Nanobody design against a BrnT family toxin

Our target was a BrnT family toxin from the Microgenomates group, possibly just one domain of the protein.

Target sequence: MTRIKIKKLVWDEWNIKHIEKHNATVREAEEAVKNFITHIKGKNGRYIAMGRSGTRLMSLVVRRISAGVYYPVSVRDSSRKERKEIYEKEKV

Starting nanobody: QVQLVESGGGLVQAGGSLRLSCTASGRTISDFTMAWFRQAPGKEREFLATVGPKGESKYYMDSVKGRFTISRDKGKNTVYLQMDSLKPEDTAVYYCTALDLRKGPKLYWGQGTQVTVSS

The site comprised a strand carrying the target's Lys8 and Val10, a loop with Asp12, a helix with Glu13, Trp14 and Ile16, and strands bearing Arg46, Arg63, Ile65, Val69, Tyr71 and Val73. Numbering ran sequentially along each chain, without an antibody scheme. Every structure here was computed, and every effect came from a model's assessment of the interface rather than from measurement.

Mutant 1. This had asparagine in place of Gly52, arginine in place of Tyr59 and histidine in place of Pro105. On the target, the glycine had grazed Asp12 and Glu13, the tyrosine had rested against Lys8 and Val10, and the proline against Arg46 and Arg63. The predicted effect was strongly negative. No reliable pose emerged, so contacts could not identify a culprit.

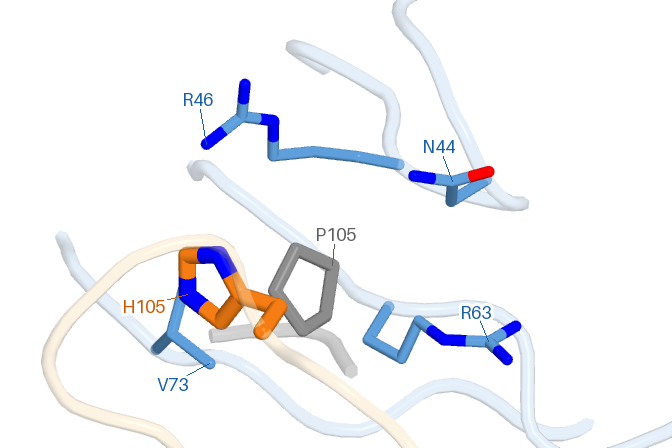
Histidine in place of Pro105, laid onto the earlier pose near the target's Arg46 and Arg63, with the old side chain gray, the new orange and target residues blue. Only one of the repeated predictions is pictured each time, with dashes for its possible hydrogen bonds; the text goes by what most predictions agree on, which may be fewer bonds.

Mutant 2. Asparagine went in place of Gly55, arginine in place of Ser57 and methionine in place of Leu101. The first two had hydrogen-bonded to the target's Glu13, and the leucine had touched its Trp14 and Tyr71. The mutant ranked lower. Methionine kept those contacts and arginine reached the target's Ile16, but of the pair's hydrogen bonds to Glu13, only the backbone bond from position 57 survived. That loss may have contributed.

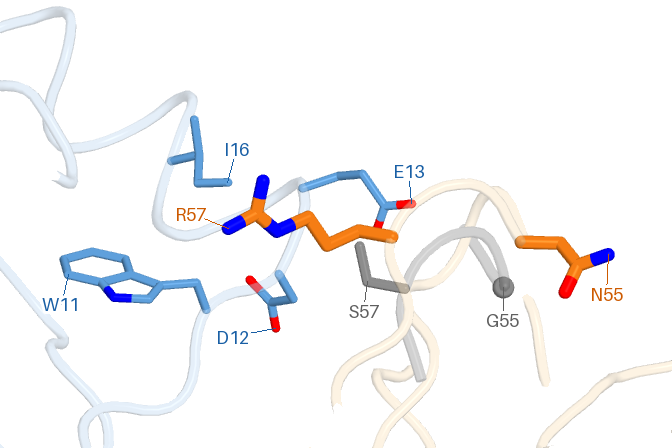
The Ser57 to arginine and Gly55 to asparagine swaps near the target's Asp12, Glu13 and Ile16.

Mutant 3. Here we had phenylalanine in place of both Gly52 and Leu101, and valine in place of Pro105. The glycine had lain near the target's Asp12 and Glu13, the leucine against Trp14 and Tyr71, and the proline against Arg46 and Arg63. This was predicted to impair binding severely. The model found no convincing placement, perhaps because the added rings crowded the interface.

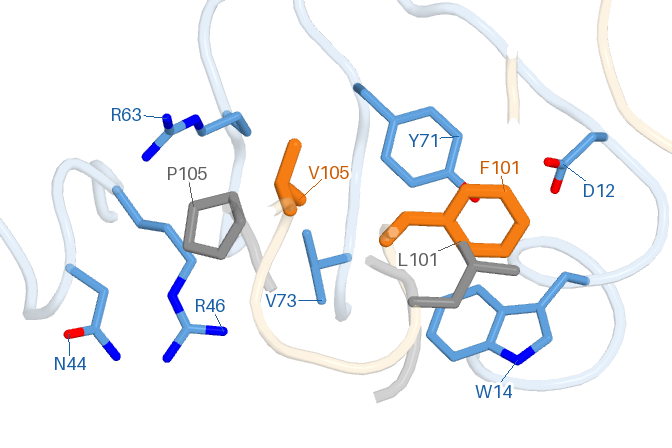
The Pro105 to valine and Leu101 to phenylalanine swaps near the target's Trp14, Arg63 and Tyr71.

Mutant 4. This carried isoleucine in place of Ser57, asparagine in place of Leu101 and leucine in place of Pro105. These had met the target at Asp12 and Glu13, Trp14 and Tyr71, and Arg46 and Arg63, respectively. It ranked higher and became the best design so far. Isoleucine kept the backbone bond to Glu13, asparagine touched Trp14, and leucine held Arg63 while reaching the target's Val73. Nonpolar packing may have offset the lost serine bonds, though no swap was tested alone.

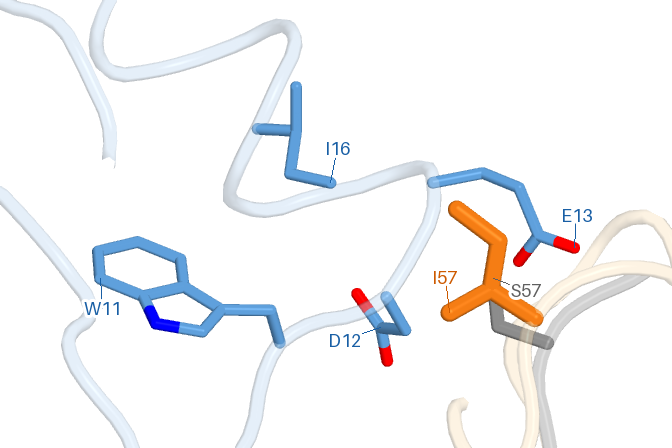
Isoleucine in place of Ser57 beside the target's Asp12, Glu13 and Ile16.

Mutant 5. Glutamate went in place of Gly52, close to the target's Asp12 and Glu13, and methionine in place of Lys54, which had leaned on Glu13. The pair was predicted to be very harmful, and no dependable pose remained. Adding a negative charge and removing a positive one probably suited this acidic patch poorly. Every replacement of Gly52 had now accompanied a lost pose, also suggesting limited room.

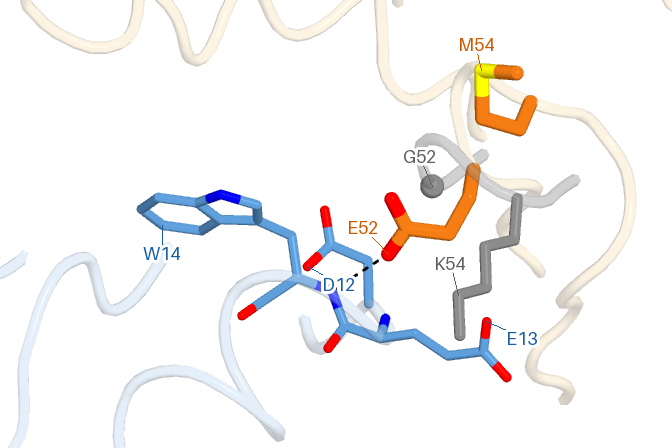
The Gly52 to glutamate and Lys54 to methionine swaps near the target's Asp12, Glu13 and Trp14.

Mutant 6. We next had valine in place of Ile57, asparagine in place of Leu99 and lysine in place of Asn101. The old residues had touched the target's Asp12 and Glu13, Tyr71, and Trp14, respectively. It ranked far lower, without a trustworthy pose. Valine was a conservative swap, so the likelier problems were losing leucine and introducing a long, charged chain beside the target's aromatic rings.

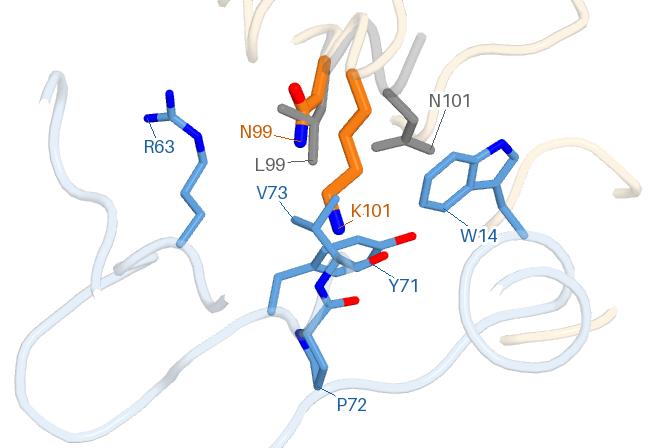
The Asn101 to lysine and Leu99 to asparagine swaps, laid onto the earlier pose near the target's Trp14 and Tyr71.

Mutant 7. This put lysine in place of both Thr33 and Gly55, and arginine in place of Ile57. The threonine had hydrogen-bonded to the target's Asp12, the glycine had brushed Glu13, and the isoleucine had contacted both. The predicted effect was sharply negative, and the binder could not be placed with confidence. Positive charges might seem suited to these acids, but three long chains may not have fitted.

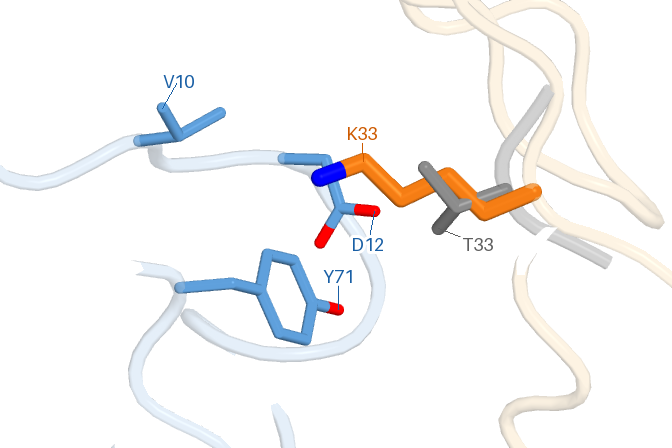
Lysine in place of Thr33 near the target's Val10, Asp12 and Tyr71.

Mutant 8. Isoleucine went in place of Glu56, whose backbone had bonded to the target's Glu13 while their negative charges sat close together. Threonine went in place of Lys103, which had no consistent contact. The swaps were predicted to improve binding, and both were carried forward. Isoleucine kept the bond and packed against Glu13, while threonine skimmed the target's Arg46 and Val73. Relief of charge repulsion was a plausible reason, though threonine may have shared the credit.

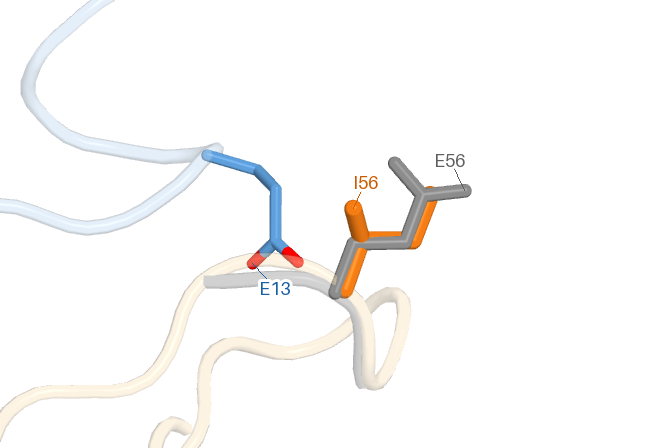
Isoleucine in place of Glu56 beside the target's Glu13.

Mutant 9. This had asparagine in place of Thr50, which had touched the target's Val10, and aspartate in place of Asn101, which had touched Trp14 and by now hydrogen-bonded to Tyr71. It ranked much lower. Asn50 gained a bond to the backbone of the target's Trp11, but Asp101 lost the Tyr71 bond and sat near the target's Asp12, suggesting repulsion. The binder's Asp62 also lost a salt bridge to the target's Lys8.

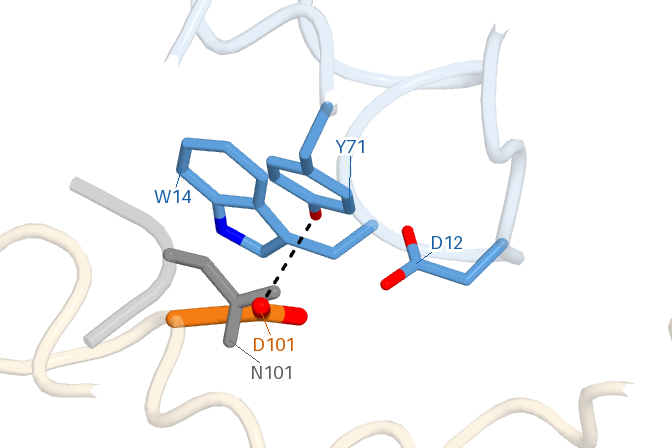
Aspartate in place of Asn101 among the target's Asp12, Trp14 and Tyr71.

Mutant 10. Arginine went in place of Lys54, a neighbor of the target's Glu13, and glutamate in place of Leu99, which had rested on Tyr71. Together they were predicted to be harmful. Arginine kept its contact, while glutamate left Tyr71 for a salt bridge with the target's Arg63. The new ion pair may not have repaid the loss of nonpolar packing against the ring.

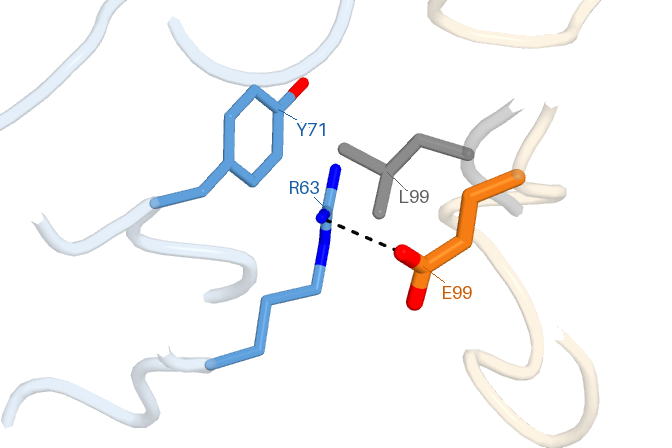
Glutamate in place of Leu99 near the target's Arg63 and Tyr71.

Mutant 11. Here came arginine in place of Thr33, methionine in place of Asn101 and glutamate in place of Lys106. The originals had hydrogen-bonded to the target's Asp12, Tyr71 and Ile65 backbone, respectively. The predicted effect was heavily negative, with no credible pose. As in mutant 7, a long basic chain at position 33 may have been too big, although the other swaps also removed bonding partners.

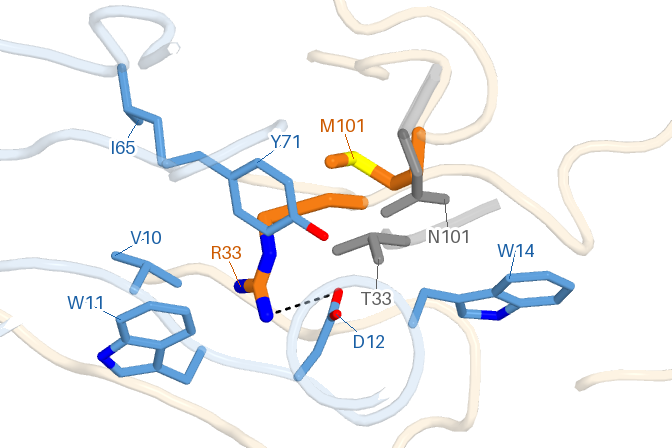
The Thr33 to arginine and Asn101 to methionine swaps near the target's Asp12, Trp14 and Tyr71.

Mutant 12. This had phenylalanine in place of Gly55 and aspartate in place of Gly104, whose backbones had bonded to the target's Glu13 and Arg63, respectively. It ranked lower. Both bonds disappeared, and the new residues only grazed the target's Glu13 and Arg46. Packing against its Val10, Ile65 and Val69 also thinned. The glycines may have permitted loop shapes that other residues adopted less easily.

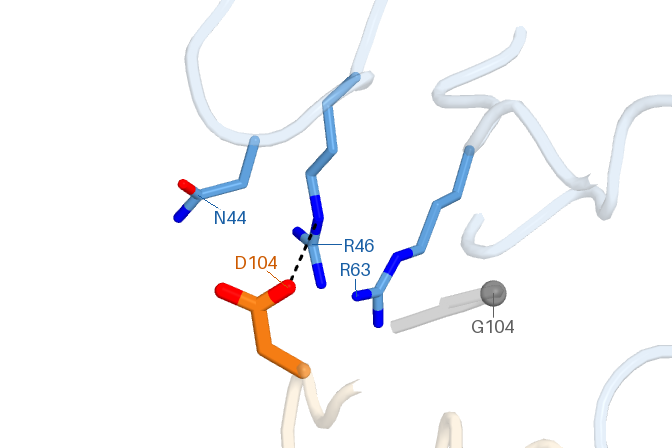
Aspartate in place of Gly104 near the target's Arg46 and Arg63, with the old binder laid onto the new pose.

Mutant 13. Serine went in place of Thr33, and isoleucine in place of both Thr50 and Arg102. These had contacted the target's Asp12, Val10 and Trp14, respectively. The combination was predicted to impair binding. Serine kept the Asp12 hydrogen bond and Ile50 additionally reached the target's Tyr71, but Ile102 lost touch with Trp14. That loss, along with vanished hydrogen bonds from the binder's Ile56 and Asn101, may have outweighed the extra packing.

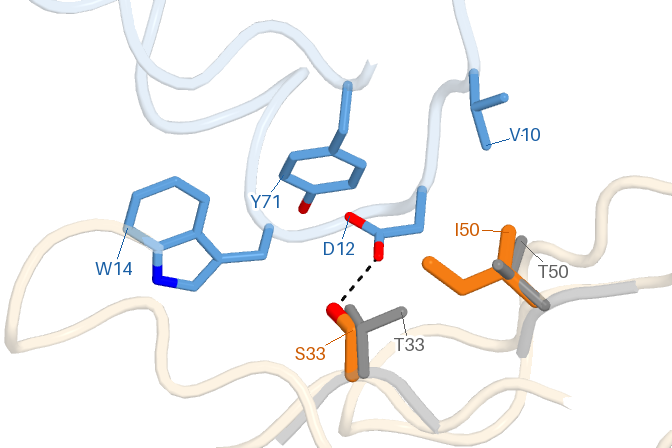
The Thr33 to serine and Thr50 to isoleucine swaps near the target's Val10, Asp12 and Tyr71.

Mutant 14. We had asparagine in place of Ile57, serine in place of Arg102 and aspartate in place of Gly104. The old residues had engaged the target's Asp12 and Glu13, Trp14, and Arg63, respectively. This ranked far lower. Asparagine preserved its predecessor's contacts, but serine left Trp14 and aspartate lost the backbone bond to Arg63. These losses echoed the previous two mutants and plausibly added up.

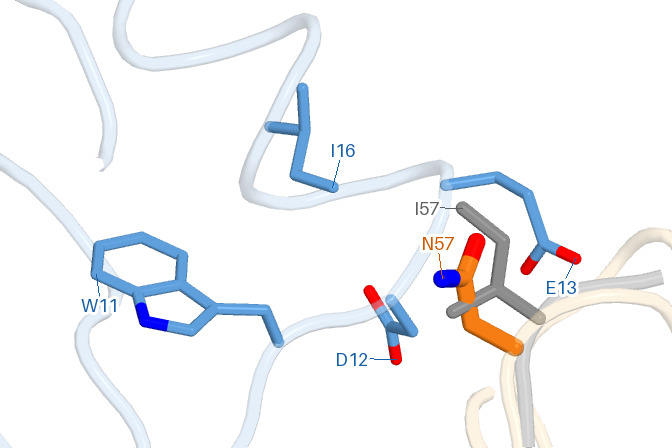
Asparagine in place of Ile57 beside the target's Asp12, Glu13 and Ile16.

Mutant 15. This carried valine in place of Ile57, serine in place of Asn101 and phenylalanine in place of Lys106. These had met the target at Asp12 and Glu13, Trp14 and Tyr71, and the Ile65 backbone, respectively. The predicted effect was positive, making it the best design so far. Valine added contact with the target's Ile16, and phenylalanine packed against Ile65. Serine touched both aromatic rings and hydrogen-bonded to Asp12 and Tyr71, suggesting that a small hydroxyl fitted well, although the three swaps could not be separated.

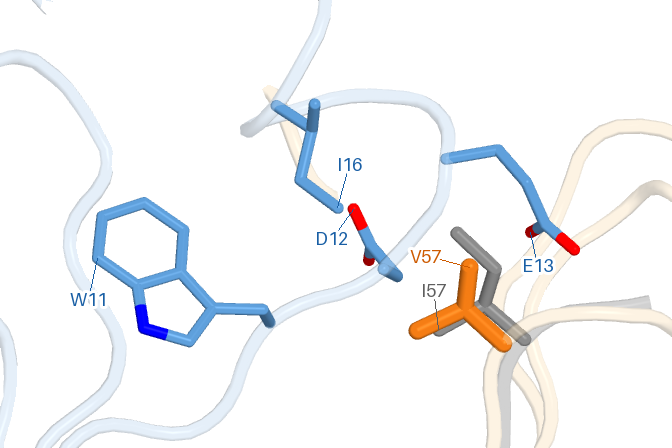
Valine in place of Ile57 beside the target's Asp12, Glu13 and Ile16.

Mutant 16. Serine went in place of Thr50 and leucine in place of Tyr59, both of which had rested against the target's Val10. The pair was predicted to be harmless, ranking about level, and was not kept. Serine scarcely reached Val10, whereas leucine touched it and the target's Lys8. Small gains and losses in packing may have cancelled.

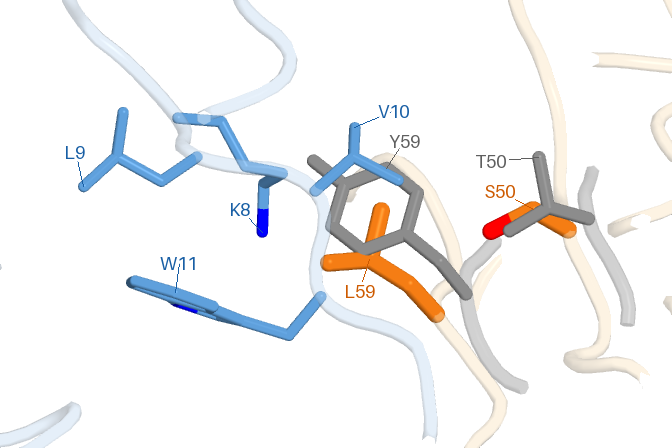
The Tyr59 to leucine and Thr50 to serine swaps near the target's Lys8 and Val10.

The overall best was mutant 15, which ranked far above the start and had a confidently predicted interface. It differed from the start at Ile56, Val57, Ser101, Thr103, Leu105 and Phe106.

Final nanobody: QVQLVESGGGLVQAGGSLRLSCTASGRTISDFTMAWFRQAPGKEREFLATVGPKGIVKYYMDSVKGRFTISRDKGKNTVYLQMDSLKPEDTAVYYCTALDSRTGLFLYWGQGTQVTVSS

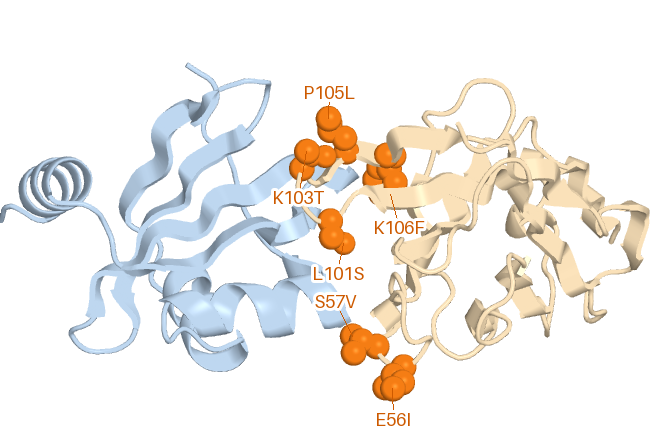
The whole final complex, with the target pale blue, the binder pale orange and side chains that differ from the start as orange spheres.

So what did this target want? Since swaps always came in groups, the lessons remained inferences. Around its Asp12 and Glu13, the predictions favored short hydroxyl side chains at binder positions 33 and 101, and branched nonpolar ones at 56 and 57, whose backbones bonded to Glu13. They favored keeping Leu99 against the target's Tyr71 and Arg102 against its Trp14, with Thr103 and Leu105 meeting its Arg63 and Phe106 covering its Ile65. The binder's Phe47, Thr50, Tyr59 and Met61 covered the target's nonpolar strand residues, while its Asp62 paired with the target's Lys8.

The predictions disfavored replacing the binder's glycines at 52, 55 and 104, putting long basic chains at 33, making 99 polar, and using large or charged residues at 101. Acidic side chains near the target's Asp12 and Glu13 were best avoided, yet simply adding positive charge there brought no predicted benefit.